Scientist: The target is a bacterial DUF1398 domain-containing protein: MSGVEPDVQTVMEDCVRGSDEGRLTFPEVVKRLKEAGVERYTADLCRAEKTFYMPDGASHVVASRQHHRPPAEAFSPAAIDAALRAIQAQKIDYTTFCEQIAAAGCVSYLVSLAGRRAVYSGRTGETFVEPFPAGVK

The starting design is an 84-residue minibinder: HRKLTEKEKNDIEDEIWIANFEKTKPLKIEIVAYERQIAALKAKGADDSNPEVAGLQAKIGALERQVDGHDAEMAEKVKILWAQ

Folding the sequences together gives this model.
Amino acid sequence: MSGVEPDVQTVMEDCVRGSDEGRLTFPEVVKRLKEAGVERYTADLCRAEKTFYMPDGASHVVASRQHHRPPAEAFSPAAIDAALRAIQAQKIDYTTFCEQIAAAGCVSYLVSLAGRRAVYSGRTGETFVEPFPAGVK
Amino acid sequence: HRKLTEKEKNDIEDEIWIANFEKTKPLKIEIVAYERQIAALKAKGADDSNPEVAGLQAKIGALERQVDGHDAEMAEKVKILWAQ
Repeated sequence: MSGVEPDVQTVMEDCVRGSDEGRLTFPEVVKRLKEAGVERYTADLCRAEKTFYMPDGASHVVASRQHHRPPAEAFSPAAIDAALRAIQAQKIDYTTFCEQIAAAGCVSYLVSLAGRRAVYSGRTGETFVEPFPAGVK
Repeated sequence: HRKLTEKEKNDIEDEIWIANFEKTKPLKIEIVAYERQIAALKAKGADDSNPEVAGLQAKIGALERQVDGHDAEMAEKVKILWAQ
């Protein structure tokens, strides 16, 4: 057992499915995960999975259905930023977003609800930090 | 006491931008749909003087002004929040 309450696991699974199917956007996911008490999650683009963490240390892994080419060797913050702007403007879906950030060299990203930021990471440990949300501040 | 903590202000700020996103998302979806219609007309040889293109551009402009209005309202709410 993951140690995460079953109703919270359902929220995590619904969020992954909703994103993969293009029914939920990032702000909608953030709202649902915050209401469920989730602290943070990681998306592993190489394993196609997301790992959700509760403040008490409990965790739950959900398979993602994203399929793309392996991440590029070079890490491009500019290309990651462009993909973020495109999905925020509703110009691309989550599948395309994952394809674009992998092509930009992203291997994984962290969303910290507690820290109010997303951190995109490359093969060499380079990072690109996107605070929640750039248009508010 | 009744003073909001920094964490409470951060949580309220998140609620504000999430609510603004919920209001602006359908408007942005319409903008993209009109942009795609313009691209299809231009692929057939239309330019910006074409009446259908001009009409679609006007619809996009009206939707963009609505998005801008919601964004300005959000910015005011955030300003008020951090002034407390």

Where does it sit?

Colleague: Mainly with its first helix against a site made of target helices, neighbouring loops and part of a strand. All the structures and outcomes here are computed predictions, and none comes from an assay.

Scientist: I need a binder at least as good as the start. Does the W17→E mutant clear that bar?

Colleague: No, it is predicted to fall far short. W17, in the binder's first helix, rests against the target's P27, F132 and P133. Glutamate gives no reliable pose, probably because a charged group suits this nonpolar patch poorly.

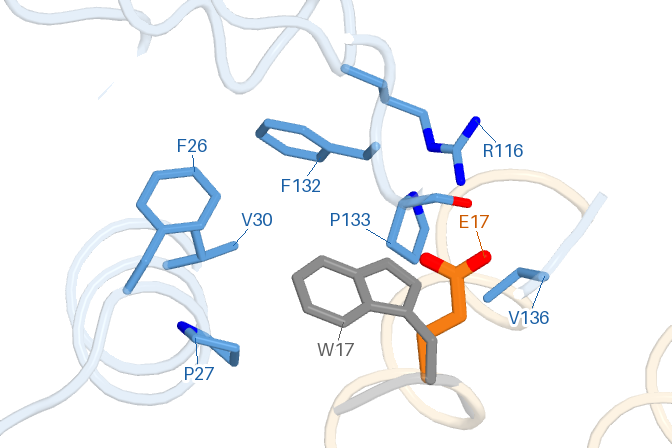
W17→E overlaid on the earlier pose, with the old side chain gray, the new one orange, and target residues including P27, F132 and P133 blue. Only one of the repeated predictions is pictured each time, with dashes for its possible hydrogen bonds; only those that persist from model to model count as bonds in the text.

Scientist: Is binding lost with W17→I?

Colleague: Yes, predicted binding declines sharply, and the binder has no dependable placement. Isoleucine is hydrophobic, but presumably too short to span the patch as tryptophan does.

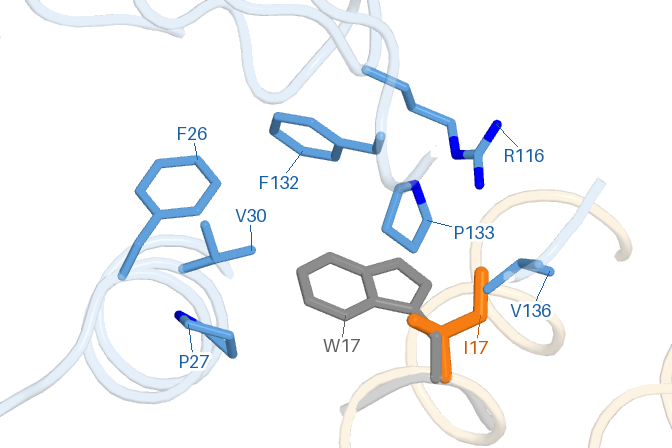
W17→I on the earlier pose, beside target P27, F132 and P133.

Scientist: Does E22→Y undermine what the current lead does well?

Colleague: No, it keeps pace in the predictions. The first helix loses a salt bridge to target K31, while tyrosine leans on target E28, perhaps an even trade. The lead keeps E22.

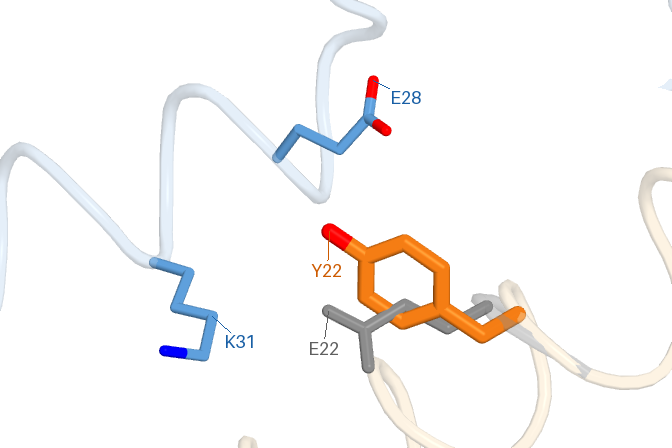
E22→Y with target E28 and K31.

Scientist: True or false: I18→A makes a weaker binder.

Colleague: True, it is predicted to be far weaker. The binder's I18 lies against target K31, and alanine yields no trustworthy pose. A methyl group probably covers too little of that lysine's hydrocarbon stem.

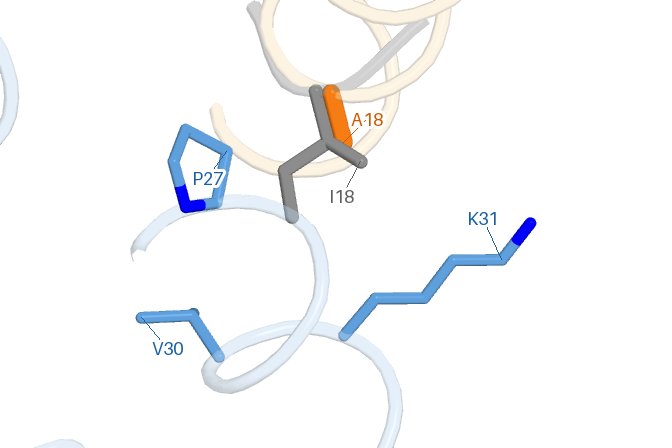
I18→A on the earlier pose, beside target P27, V30 and K31.

Scientist: What's the effect of W17→Q?

Colleague: Negative, and heavily so in the predictions. No convincing pose emerges. Glutamine is uncharged, but its polar amide seems a poor substitute for a broad ring against the target's prolines and phenylalanine.

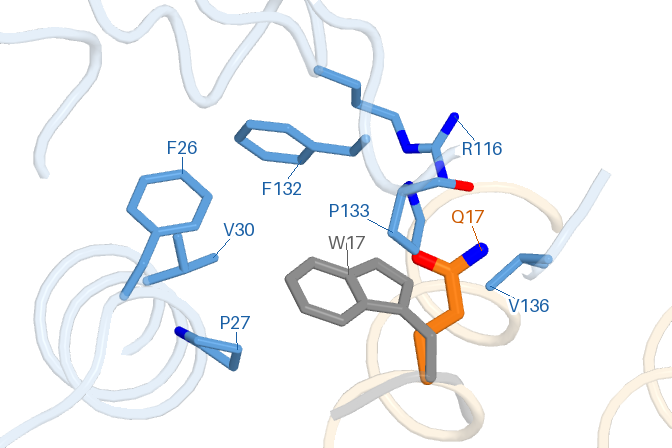
W17→Q on the earlier pose, beside target P27, F132 and P133.

Scientist: Is W17→M likely to strengthen binding?

Colleague: No, it is expected to weaken it. Methionine retains target P133 but loses P27 and F132. Its long, flexible, nonpolar chain may explain why it costs less than the other replacements here.

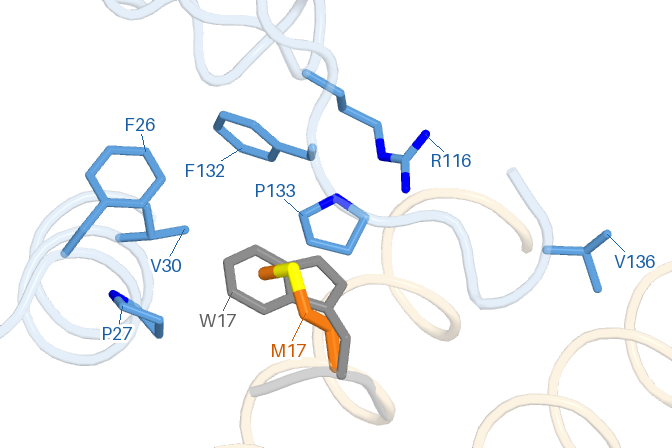
W17→M with target P27, F132 and P133.

Scientist: Is the E22→W mutant at least as good as the current lead?

Colleague: No, its computed binding falls far short. Replacing the salt bridge partner of target K31 leaves no reliable pose. Tyrosine gives up that bridge harmlessly, so tryptophan's greater bulk is the likelier problem.

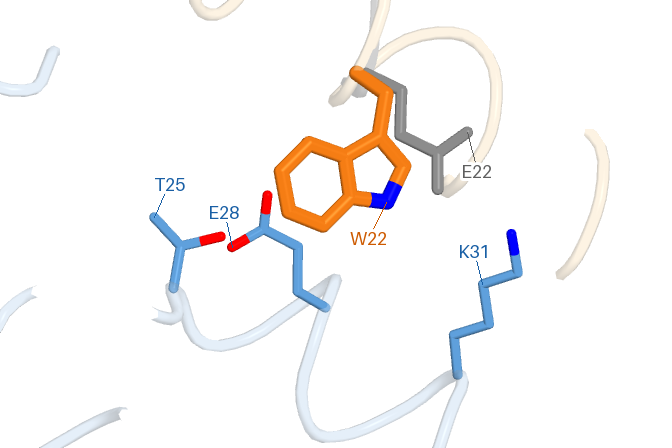
E22→W on the earlier pose, beside target T25, E28 and K31.

Scientist: Is binding lost with I29→R?

Colleague: No, the prediction is a gain. Farther along the binder's first helix, I29 touches target Q90. Arginine keeps that contact and adds a hydrogen bond to it, which isoleucine's side chain cannot make and which plausibly explains the improvement. This mutant becomes the current lead.

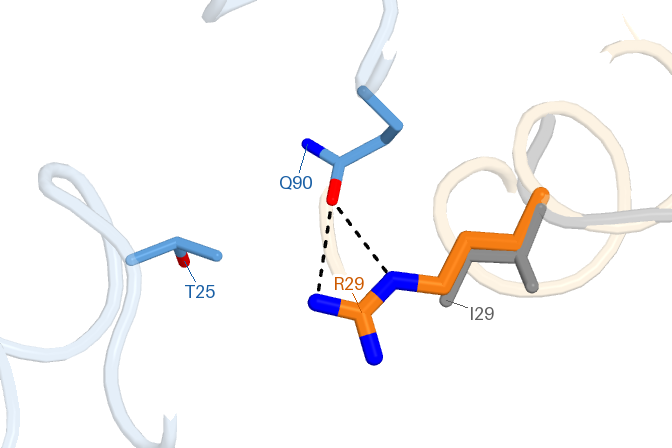
I29→R with target T25 and Q90.

Scientist: Does K28→H undermine that lead?

Colleague: Yes, modelled binding weakens. Like lysine, histidine sits against target A89 and Q90, so the local contacts don't explain it. Elsewhere, binder E13 and I18 pick up target P133 and P27, respectively, but binder D14 stops packing against target R116, and binder E22 loses its bridge to target K31. The helix may settle less favorably.

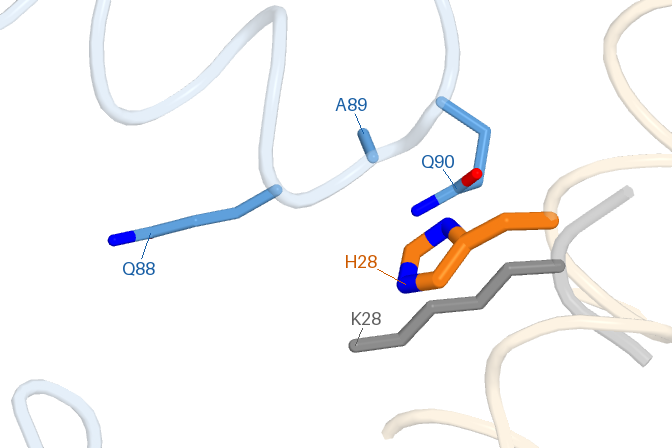
K28→H with target Q88, A89 and Q90.

Scientist: True or false: E13→Y weakens binding.

Colleague: True, by a large predicted margin. The binder's E13 only grazes target R116 and the loop residues P133, A134 and G135. Tyrosine presses against that loop and hydrogen-bonds to its backbone. Those contacts look helpful and don't explain the drop, though crowding is possible.

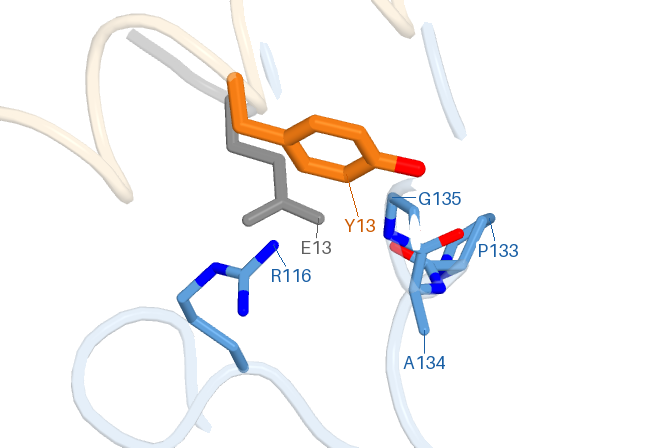
E13→Y with target R116, P133, A134 and G135.

Scientist: What does D14→E do to binding?

Colleague: Negative, with a large computed loss. The binder's D14 forms salt bridges with target K34 and R116. Glutamate keeps the K34 bridge and packs against K34 and target P133, which binder E13 now also meets, but it loses R116. The charge is unchanged, so the extra length probably spoils the fit.

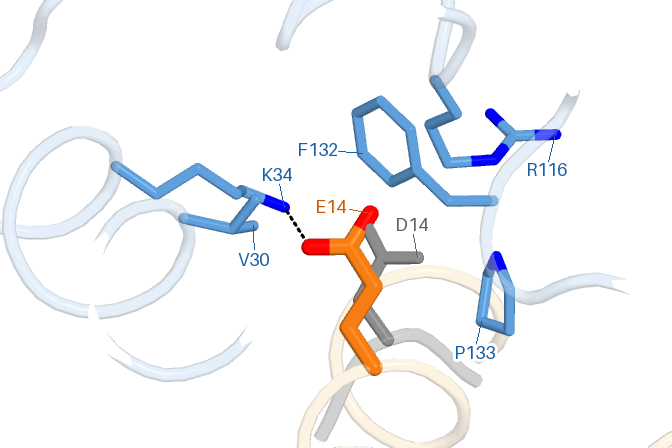
D14→E with target K34, R116 and P133.

Scientist: Is E13→S likely to strengthen binding?

Colleague: Yes, that is the prediction. Serine only brushes target R116 and A134, while V78, in the binder's second helix, gains contact with A134. A small side chain may let the target's loop approach, which would fit tyrosine's result. The current lead now carries I29→R + E13→S.

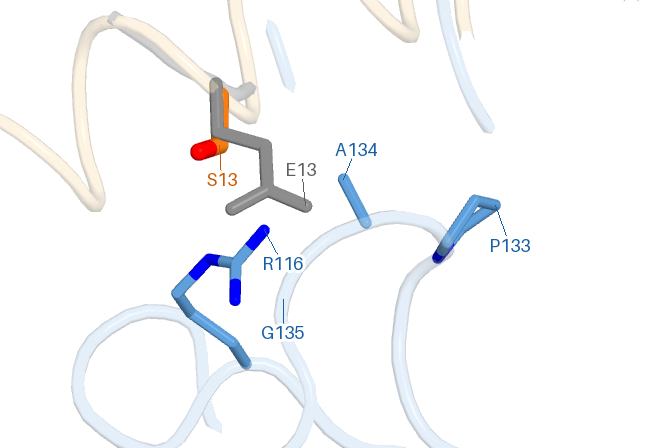
E13→S with target R116, P133, A134 and G135.

Scientist: Does the E6→W mutant clear the bar that lead sets?

Colleague: No, it is predicted to fall far below it. E6, early in the binder's first helix, has no lasting contact with the target, yet tryptophan leaves the binder's placement uncertain. The contacts offer no explanation.

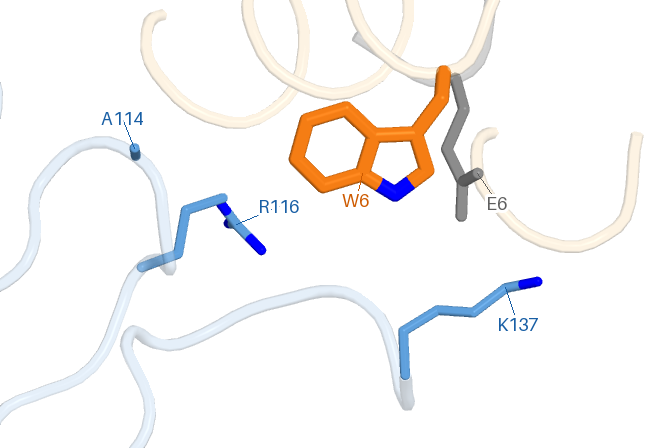
E6→W on the earlier pose, with target A114, R116 and K137.

Scientist: Is binding lost with F21→H?

Colleague: No, modelled binding improves. F21, midway along the binder's first helix, lies against target T25 and P27. Histidine preserves both contacts and adds a hydrogen bond to T25, so a polar ring seems to suit the threonine's hydroxyl. The edit joins the current lead.

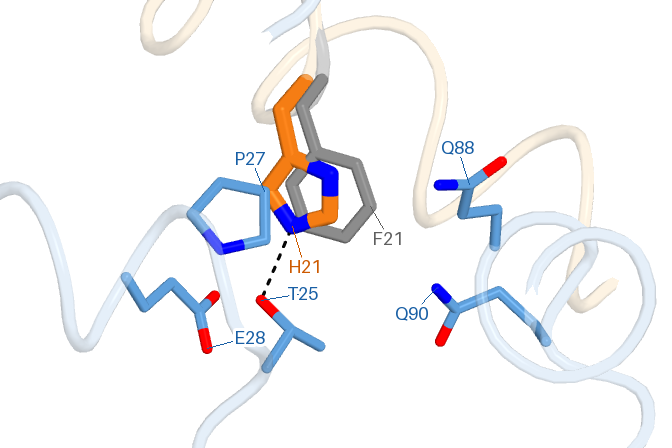
F21→H with target T25 and P27.

Scientist: Does E35→Y undermine the current lead?

Colleague: No, its predicted binding keeps pace. The binder's E35 only skims target K91, and tyrosine finds no steady partner, suggesting a position outside the main interface. The lead keeps E35.

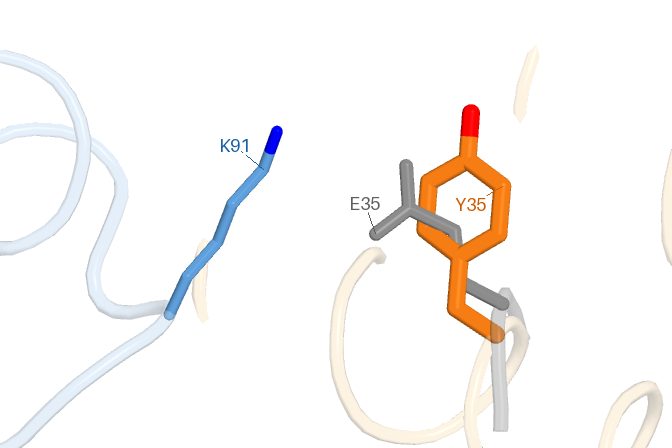
E35→Y with target K91.

Scientist: True or false: D14→S makes a weaker binder.

Colleague: True, it is computed to be weaker. Serine touches target K34 and hydrogen-bonds to target R116, which binder S13 now also rests against, but aspartate's salt bridges are gone. Holding on to R116 may be why serine costs less than glutamate. The lead keeps D14.

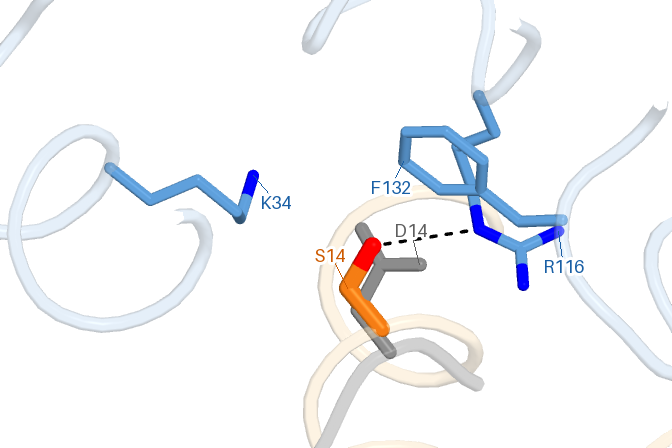
D14→S with target K34, R116 and F132.

Scientist: Which design is best overall?

Colleague: The one carrying I29→R + E13→S + F21→H, with a confidently modelled interface and far better predicted binding than the start: HRKLTEKEKNDISDEIWIANHEKTKPLKREIVAYERQIAALKAKGADDSNPEVAGLQAKIGALERQVDGHDAEMAEKVKILWAQ

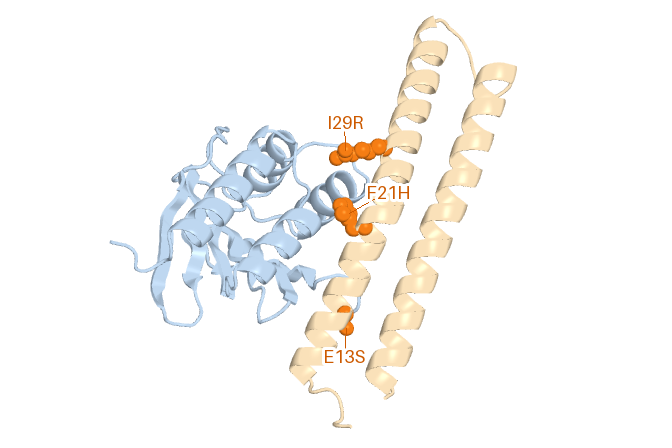
The final complex, with the target pale blue, the binder pale orange and the side chains changed by I29→R + E13→S + F21→H as orange spheres.

Scientist: So what does this target want from a binder?

Colleague: The predictions favor a broad aromatic ring at binder position 17, where tryptophan in the final design meets target F26, P27, V30, F132 and P133. They also favor a short acid at 14 for target K34 and R116, and hydrophobic bulk at 18 against target K31. Around that core, they prefer side chains that both pack and hydrogen-bond, histidine at 21 for target T25 and arginine at 29 for target Q90, along with a small serine at 13 and lysine over histidine at 28.

They argue against shrinking the binder's W17 or I18, lengthening or neutralizing its D14, and placing tyrosine at 13 or tryptophan at 6 or 22. Tyrosine at 22 or 35 is tolerated, with no predicted gain.